# Side-chain changes in a minibinder against a Capnocytophaga DUF306 protein

The target was a DUF306 domain-containing protein from an unclassified Capnocytophaga.

Target sequence: MEILNQNIMKFKLFVLMLGMTLMQSCGNQLSKTSEEVLNGHWEATQIKGNAISDKVTPPTLDIDIEDHKISGNDSCNGYMGAIQKITDKDFLLGGVAGTLMYCEHIEVADAFNQALKEVATYKVEEGELHLFSQQGEKLLSFKKNDKQ

Starting binder: GLKFVFRSDQPPFPLDDNEPNPMQLSDNTSFEAYVKDGKIVEVTYFEGDEPVFSAKPDEDNTIELR

All structures and binding effects described here were predicted by computer, and none was measured in a laboratory.

## Contacts around target Met80 and Ala97

The first variant was P12M/M23H. The binder's loop residue Pro12 lay against target Met80, and Met23, in its second strand, against target Ala97 and Gly98. Following these changes, the binder was predicted to hold much less tightly than the starting design, which stayed as the template. No reliable bound structure emerged. Either a loosened loop or a polar ring on a nonpolar patch could have been responsible.

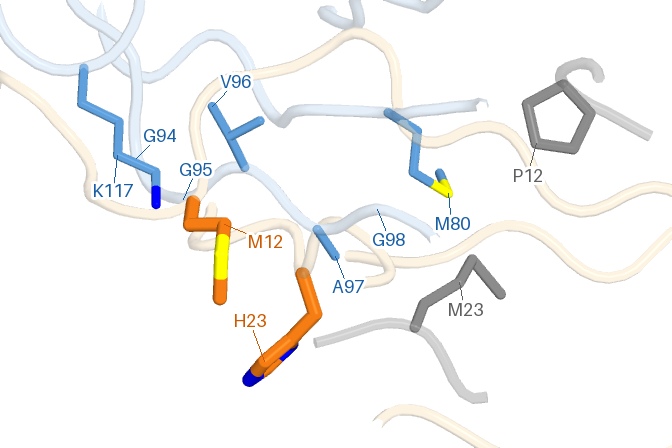
P12M/M23H overlaid on the template's pose near target Met80, Ala97 and Gly98, with old side chains gray, new ones orange and target residues blue. Here and below, any dashes link polar atoms that lie close in one sampled model; the text counts only contacts that most of the models share.

M23F altered only the binder methionine resting on target Ala97 and Gly98. Under this variant, the modelled interaction was strongly disfavoured, and the binder's placement became uncertain. Phenylalanine is also hydrophobic, so shape probably mattered: a rigid ring cannot bend along a surface as methionine can.

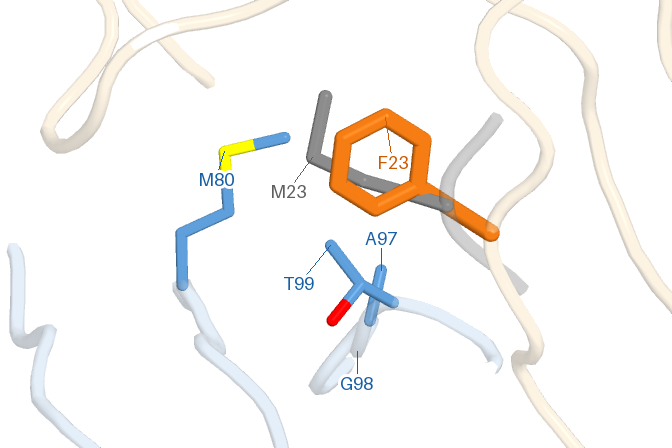
M23F beside target Met80, Ala97, Gly98 and Thr99.

In K3E/F4W, the binder's Lys3 had only grazed target Ala82, while Phe4, in the first strand, covered target Met80, Gly81, Gly95 and Ala97. Compared with the template, the pair was predicted to reduce affinity sharply. It gave no dependable pose. Tryptophan may have been too bulky, but the charge reversal could equally have done the harm.

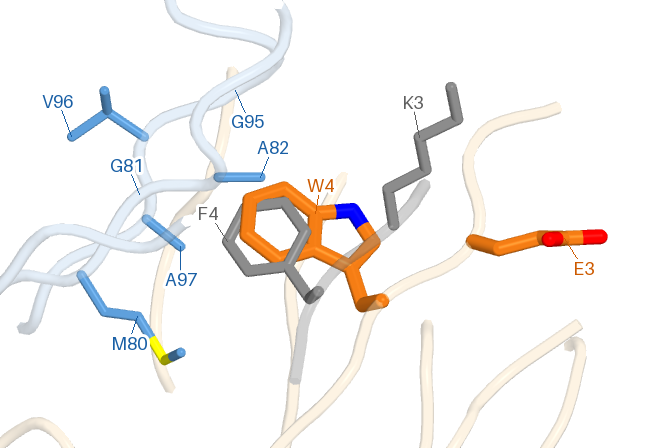
K3E/F4W overlaid on the template's pose near target Met80, Gly81, Ala82 and Gly95.

## The edge by target Asp67 and the binder's Pro12–Phe13 loop

R7K replaced a first-strand binder arginine that formed a salt bridge with target Asp67. The model suggested that this left affinity higher than before, and the variant became the template. Lysine kept the bridge. Elsewhere, binder Leu2 gained contact with target Ala82 and Gly94, and binder Phe4 traded target Ala97 for Ala82. The shorter cation may have let the strand settle differently without giving up the charge pair.

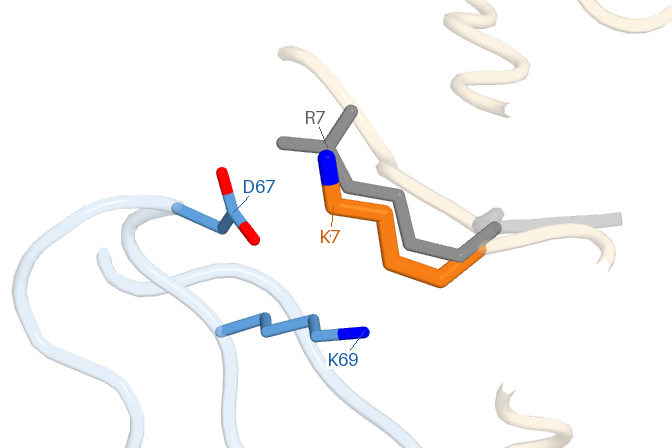
R7K beside target Asp67 and Lys69.

K7T/F13M changed that bridging lysine together with binder Phe13, which rested on target Gly78, Tyr79 and Thr99. Computed binding deteriorated badly against the template, with no well-defined complex. Threonine cannot make a salt bridge, and methionine lacks a flat ring to lay over glycine, so either loss was a plausible cause.

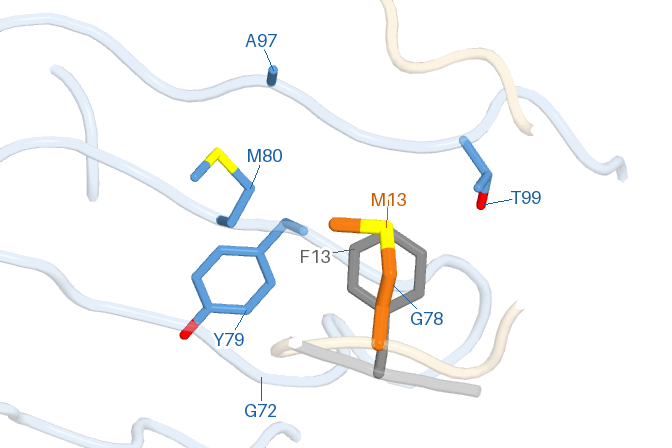
F13M, from K7T/F13M, overlaid on the template's pose near target Gly78, Tyr79 and Thr99.

P12R/F13M altered both binder loop contacts, Pro12 on target Met80 and Phe13 on target Gly78, Tyr79 and Thr99. The bottom line was much poorer predicted binding, without a trustworthy pose. The shared F13M cast suspicion on the lost ring, although it was never tried alone.

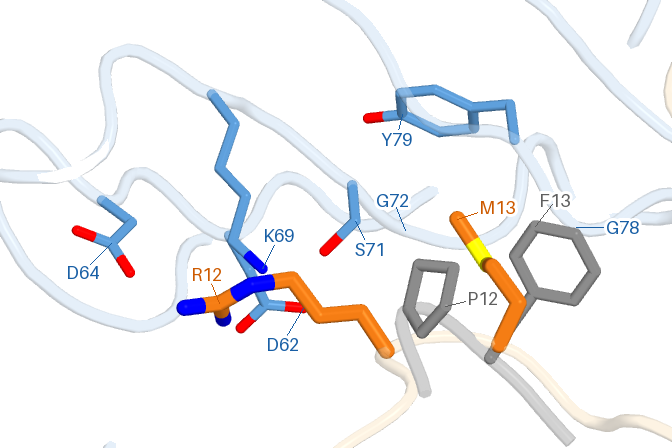
P12R/F13M overlaid on the template's pose near target Ser71, Gly72, Gly78 and Tyr79.

## The binder's second strand and the target's Gly95–Leu100 loop

P12Q/Q24V paired another change at the proline on target Met80 with one at binder Gln24, which touched target Leu100 and made a backbone-to-backbone hydrogen bond with target Gly98. Following these changes, the binder was expected to attach far less tightly, and it could not be placed reliably. Valine can still make backbone bonds, so altered side-chain packing or the loss of proline's rigidity seemed likelier explanations.

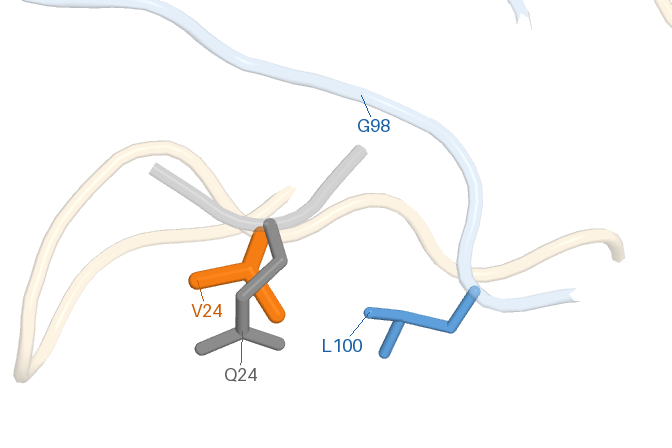
Q24V, from P12Q/Q24V, beside target Gly98 and Leu100.

In F6Y/L25V, the binder's Phe6 had leaned on target Met80, and Leu25 on target Gly95 and Ala97. Under this variant, the predicted interaction was heavily disfavoured, with no settled pose. The added hydroxyl may have lacked a partner, or the shorter valine may have fallen short of the target loop.

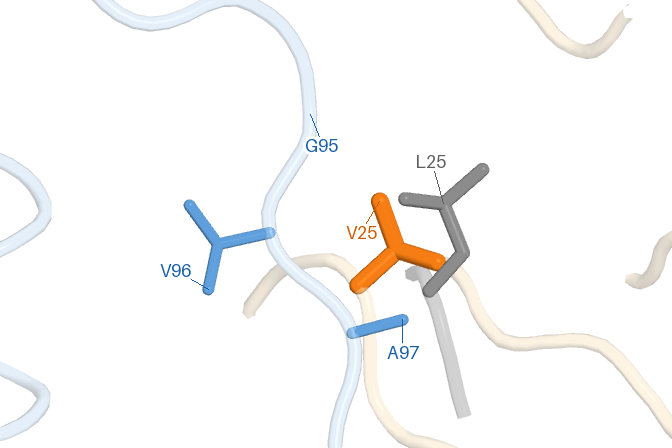
L25V, from F6Y/L25V, beside target Gly95, Val96 and Ala97.

M23E returned to the binder methionine on target Ala97 and Gly98. Compared with the template, it was predicted to reduce affinity greatly, and no convincing complex formed. Neither target side chain could compensate a buried charge. Together with M23F, this suggested a need for both nonpolar character and flexibility.

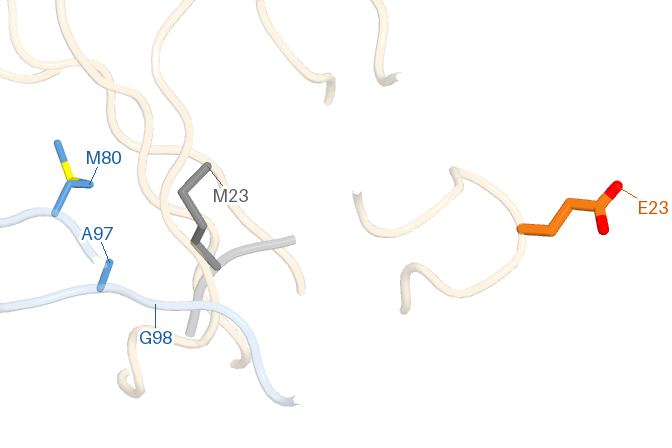
M23E overlaid on the template's pose near target Met80, Ala97 and Gly98.

## The patch around target Gly81 and Gly95, and neighbouring contacts

F4Y/D17E changed the binder ring lying on target Met80, Gly81, Ala82 and Gly95, along with a binder loop aspartate that had no steady target contact. The model suggested that affinity ended up higher than before, and both changes entered the template. Tyr4 kept all those contacts and added a hydrogen bond to the backbone of target Gly95, which, as a glycine, has no side chain to obstruct a hydroxyl. Glu17 made no lasting contact. The new bond was the likelier cause, though the changes were not separated.

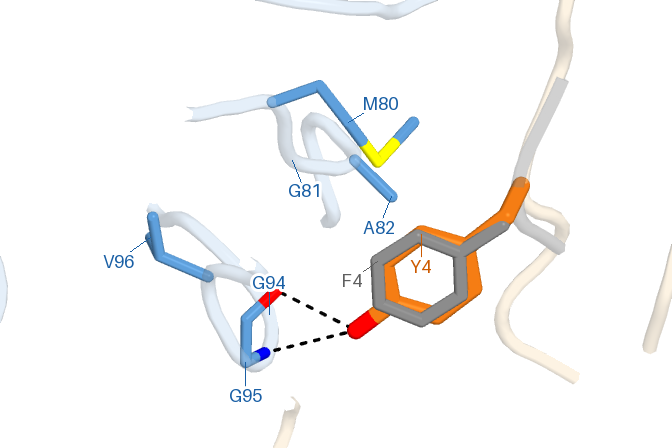
F4Y, from F4Y/D17E, beside target Met80, Gly81, Ala82 and Gly95.

Y4L/M23L put leucine in place of both that hydrogen-bonding tyrosine and the binder methionine on target Ala97 and Gly98. Modelled binding fell far below the template's, and the pose was unresolved. Hydrophobicity alone seemed insufficient, whether the missing ring and hydroxyl or the branching at position 23 mattered more.

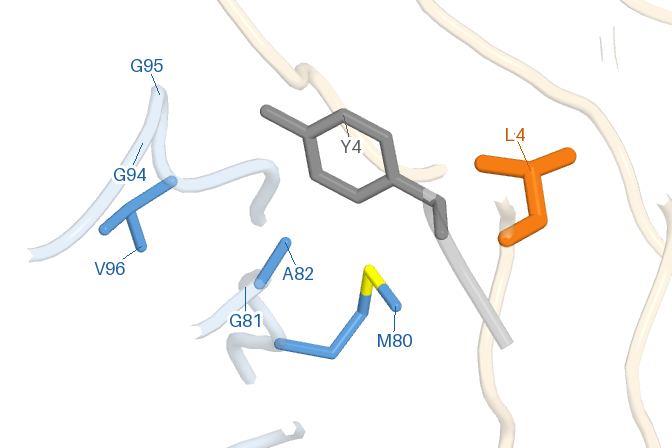
Y4L, from Y4L/M23L, overlaid on the template's pose near target Met80, Gly81, Ala82 and Gly95.

Y4H/P22A changed the same tyrosine and binder Pro22, a second-strand residue that just brushed target Thr99. The bottom line was far poorer computed binding, with no reliable placement. Histidine may have been too short to reach the backbone of target Gly95, and removing proline may also have loosened the binder.

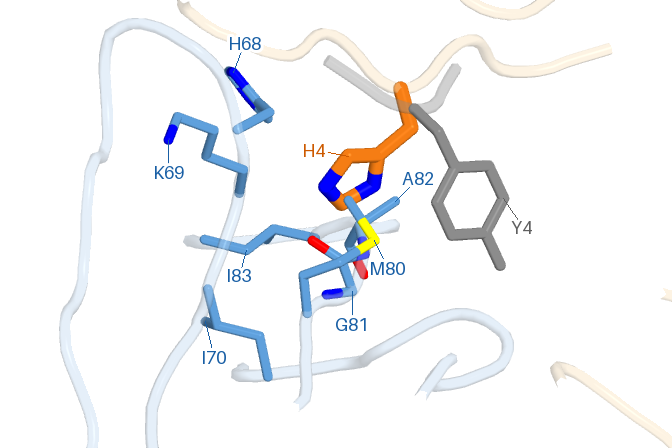
Y4H, from Y4H/P22A, overlaid on the template's pose near target Met80, Gly81 and Ala82.

F13L/Q24E altered binder Phe13, on target Gly78, Tyr79 and Thr99, and binder Gln24, which met target Gly98 and Leu100. Following these changes, the binder was predicted to bind much less tightly and had no dependable pose. Leucine may have covered the patch less well than a ring, or glutamate's charge may have sat badly beside target Leu100.

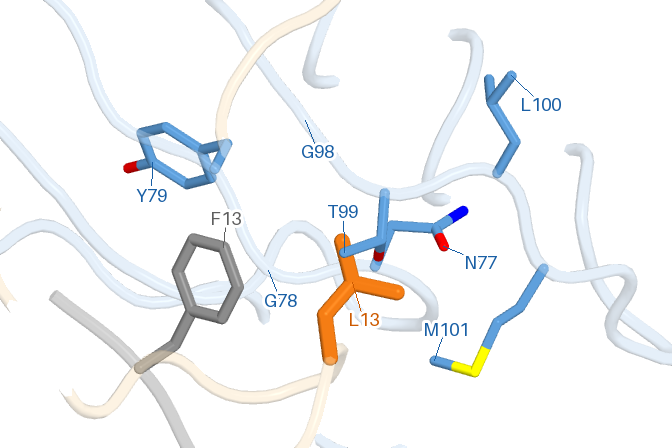
F13L, from F13L/Q24E, overlaid on the template's pose near target Gly78, Tyr79 and Thr99.

## The binder's first strand and N-terminal loop

Y4F/V5L removed the hydroxyl bonded to target Gly95 and enlarged binder Val5, which lay against target Asp67 and Lys69. Under this variant, the modelled interaction was strongly disfavoured. Phe4 lost the hydrogen bond and shifted from target Ala82 toward Val96 and Ala97, while Leu5 only skimmed target Gly81 and Ala82. Binder Pro12 picked up target Ser71, but binder Leu2 came away from target Ala82, Gln84 and Gly94. The strand appeared to have slipped.

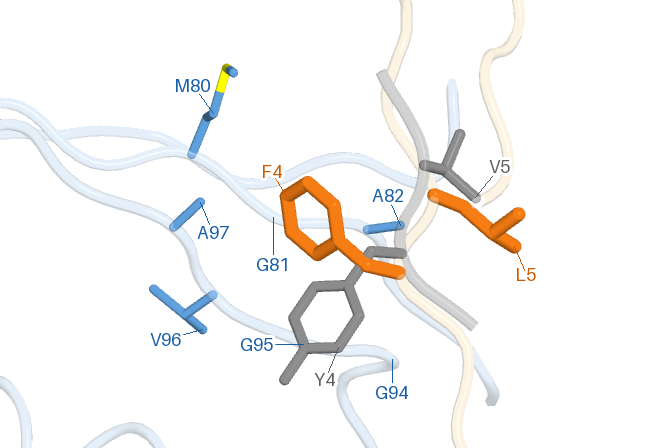
Y4F/V5L near target Met80, Gly81, Ala82 and Gly95, with the template overlaid on the variant's pose.

Y4F/V5T removed the same hydroxyl and gave the valine beside target Asp67 and Lys69 a polar replacement of similar size. Compared with the template, it was predicted to reduce affinity steeply. Phe4 touched only target Met80, Gly95 and Ala97, and Thr5 had no steady contact. Binder Lys7 lost its bridge to target Asp67, and binder Leu25 lost contact with target Val96. Since earlier templates had tolerated Phe4, losing Val5 probably contributed to both Y4F results.

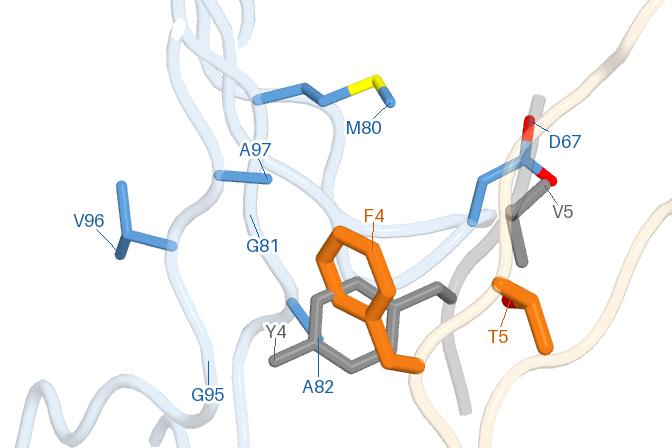
Y4F/V5T beside target Asp67, Met80, Gly95 and Ala97.

L2P/F53R changed binder Leu2, which touched target Ala82, Gln84 and Gly94, and binder Phe53, a fifth-strand residue with no steady target contact. The model suggested that this left affinity higher than before, and both changes were carried forward. Pro2 kept target Gln84 and Gly94 but not Ala82, and Arg53 made no lasting contact. The contacts did not explain the gain. Proline may have stiffened the N-terminus, or Arg53 may have acted indirectly.

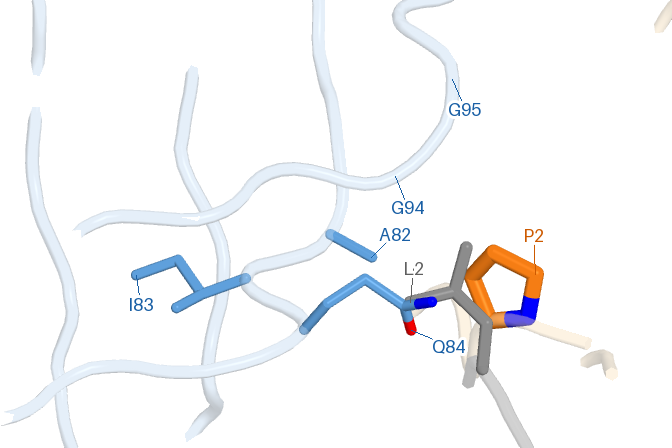
L2P, from L2P/F53R, beside target Ala82, Gln84 and Gly94.

K3A trimmed the binder lysine that only grazed target Ala82. Predicted binding deteriorated severely against the template, and no reliable complex remained. So slight a contact could not account for this, but the result suggested that K3E might have contributed to the decline with K3E/F4W.

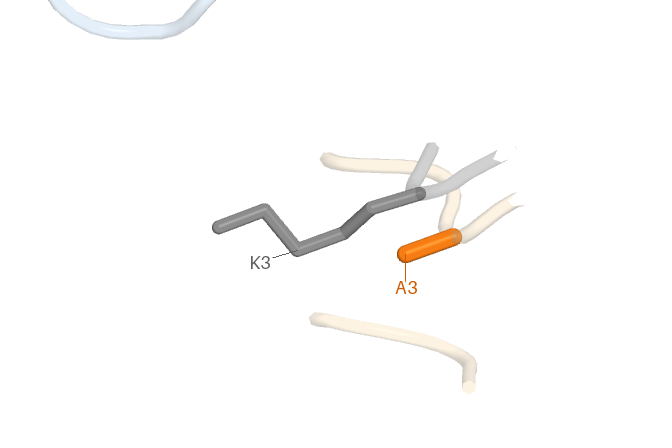
K3A overlaid on the template's pose, with no target residue close enough to be drawn.

## What the target wants from a binder

The best design carried L2P/F4Y/R7K/D17E/F53R. It was predicted to bind far better than the starting design, with a confidently modelled interface.

Final binder: GPKYVFKSDQPPFPLDENEPNPMQLSDNTSFEAYVKDGKIVEVTYFEGDEPVRSAKPDEDNTIELR

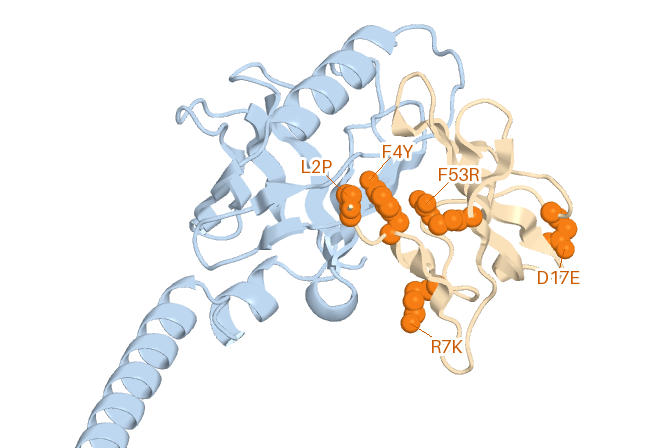
The final complex, with the target pale blue, the binder pale orange and side chains that differ from the start shown as orange spheres.

The predictions favoured close, mostly nonpolar packing over the target's glycine-rich Gly78–Ala82 stretch and Gly94–Leu100 loop, secured by hydrogen bonds to the target backbone. At binder position 4 they favoured tyrosine, with its ring over target Met80, Gly81 and Ala82 and its hydroxyl reaching Gly95. At position 23 they favoured flexible, nonpolar methionine on target Ala97 and Gly98.

Around these, the best design kept Phe6 and Pro12 on target Met80, and Phe13 on target Gly78, Tyr79 and Thr99. Binder Gln24 bonded through its backbone to target Gly98, while binder Leu25 and Phe31 added cover at target Ala97. At the edges, binder Val5 met target Asp67 and Lys69, and binder Pro2 met target Gln84 and Gly94. These residues were changed only in pairs, or for Phe31 not at all, so their individual requirements remained uncertain.

Lysine was preferred to arginine at binder position 7, although its bridge to target Asp67 was not among the final model's contacts. The predictions argued most directly against a ring or a negative charge at position 23, and against trimming Lys3 despite its minimal contact. More tentatively, they disfavoured losing the ring at position 4 or 13, or replacing Val5 or Pro12.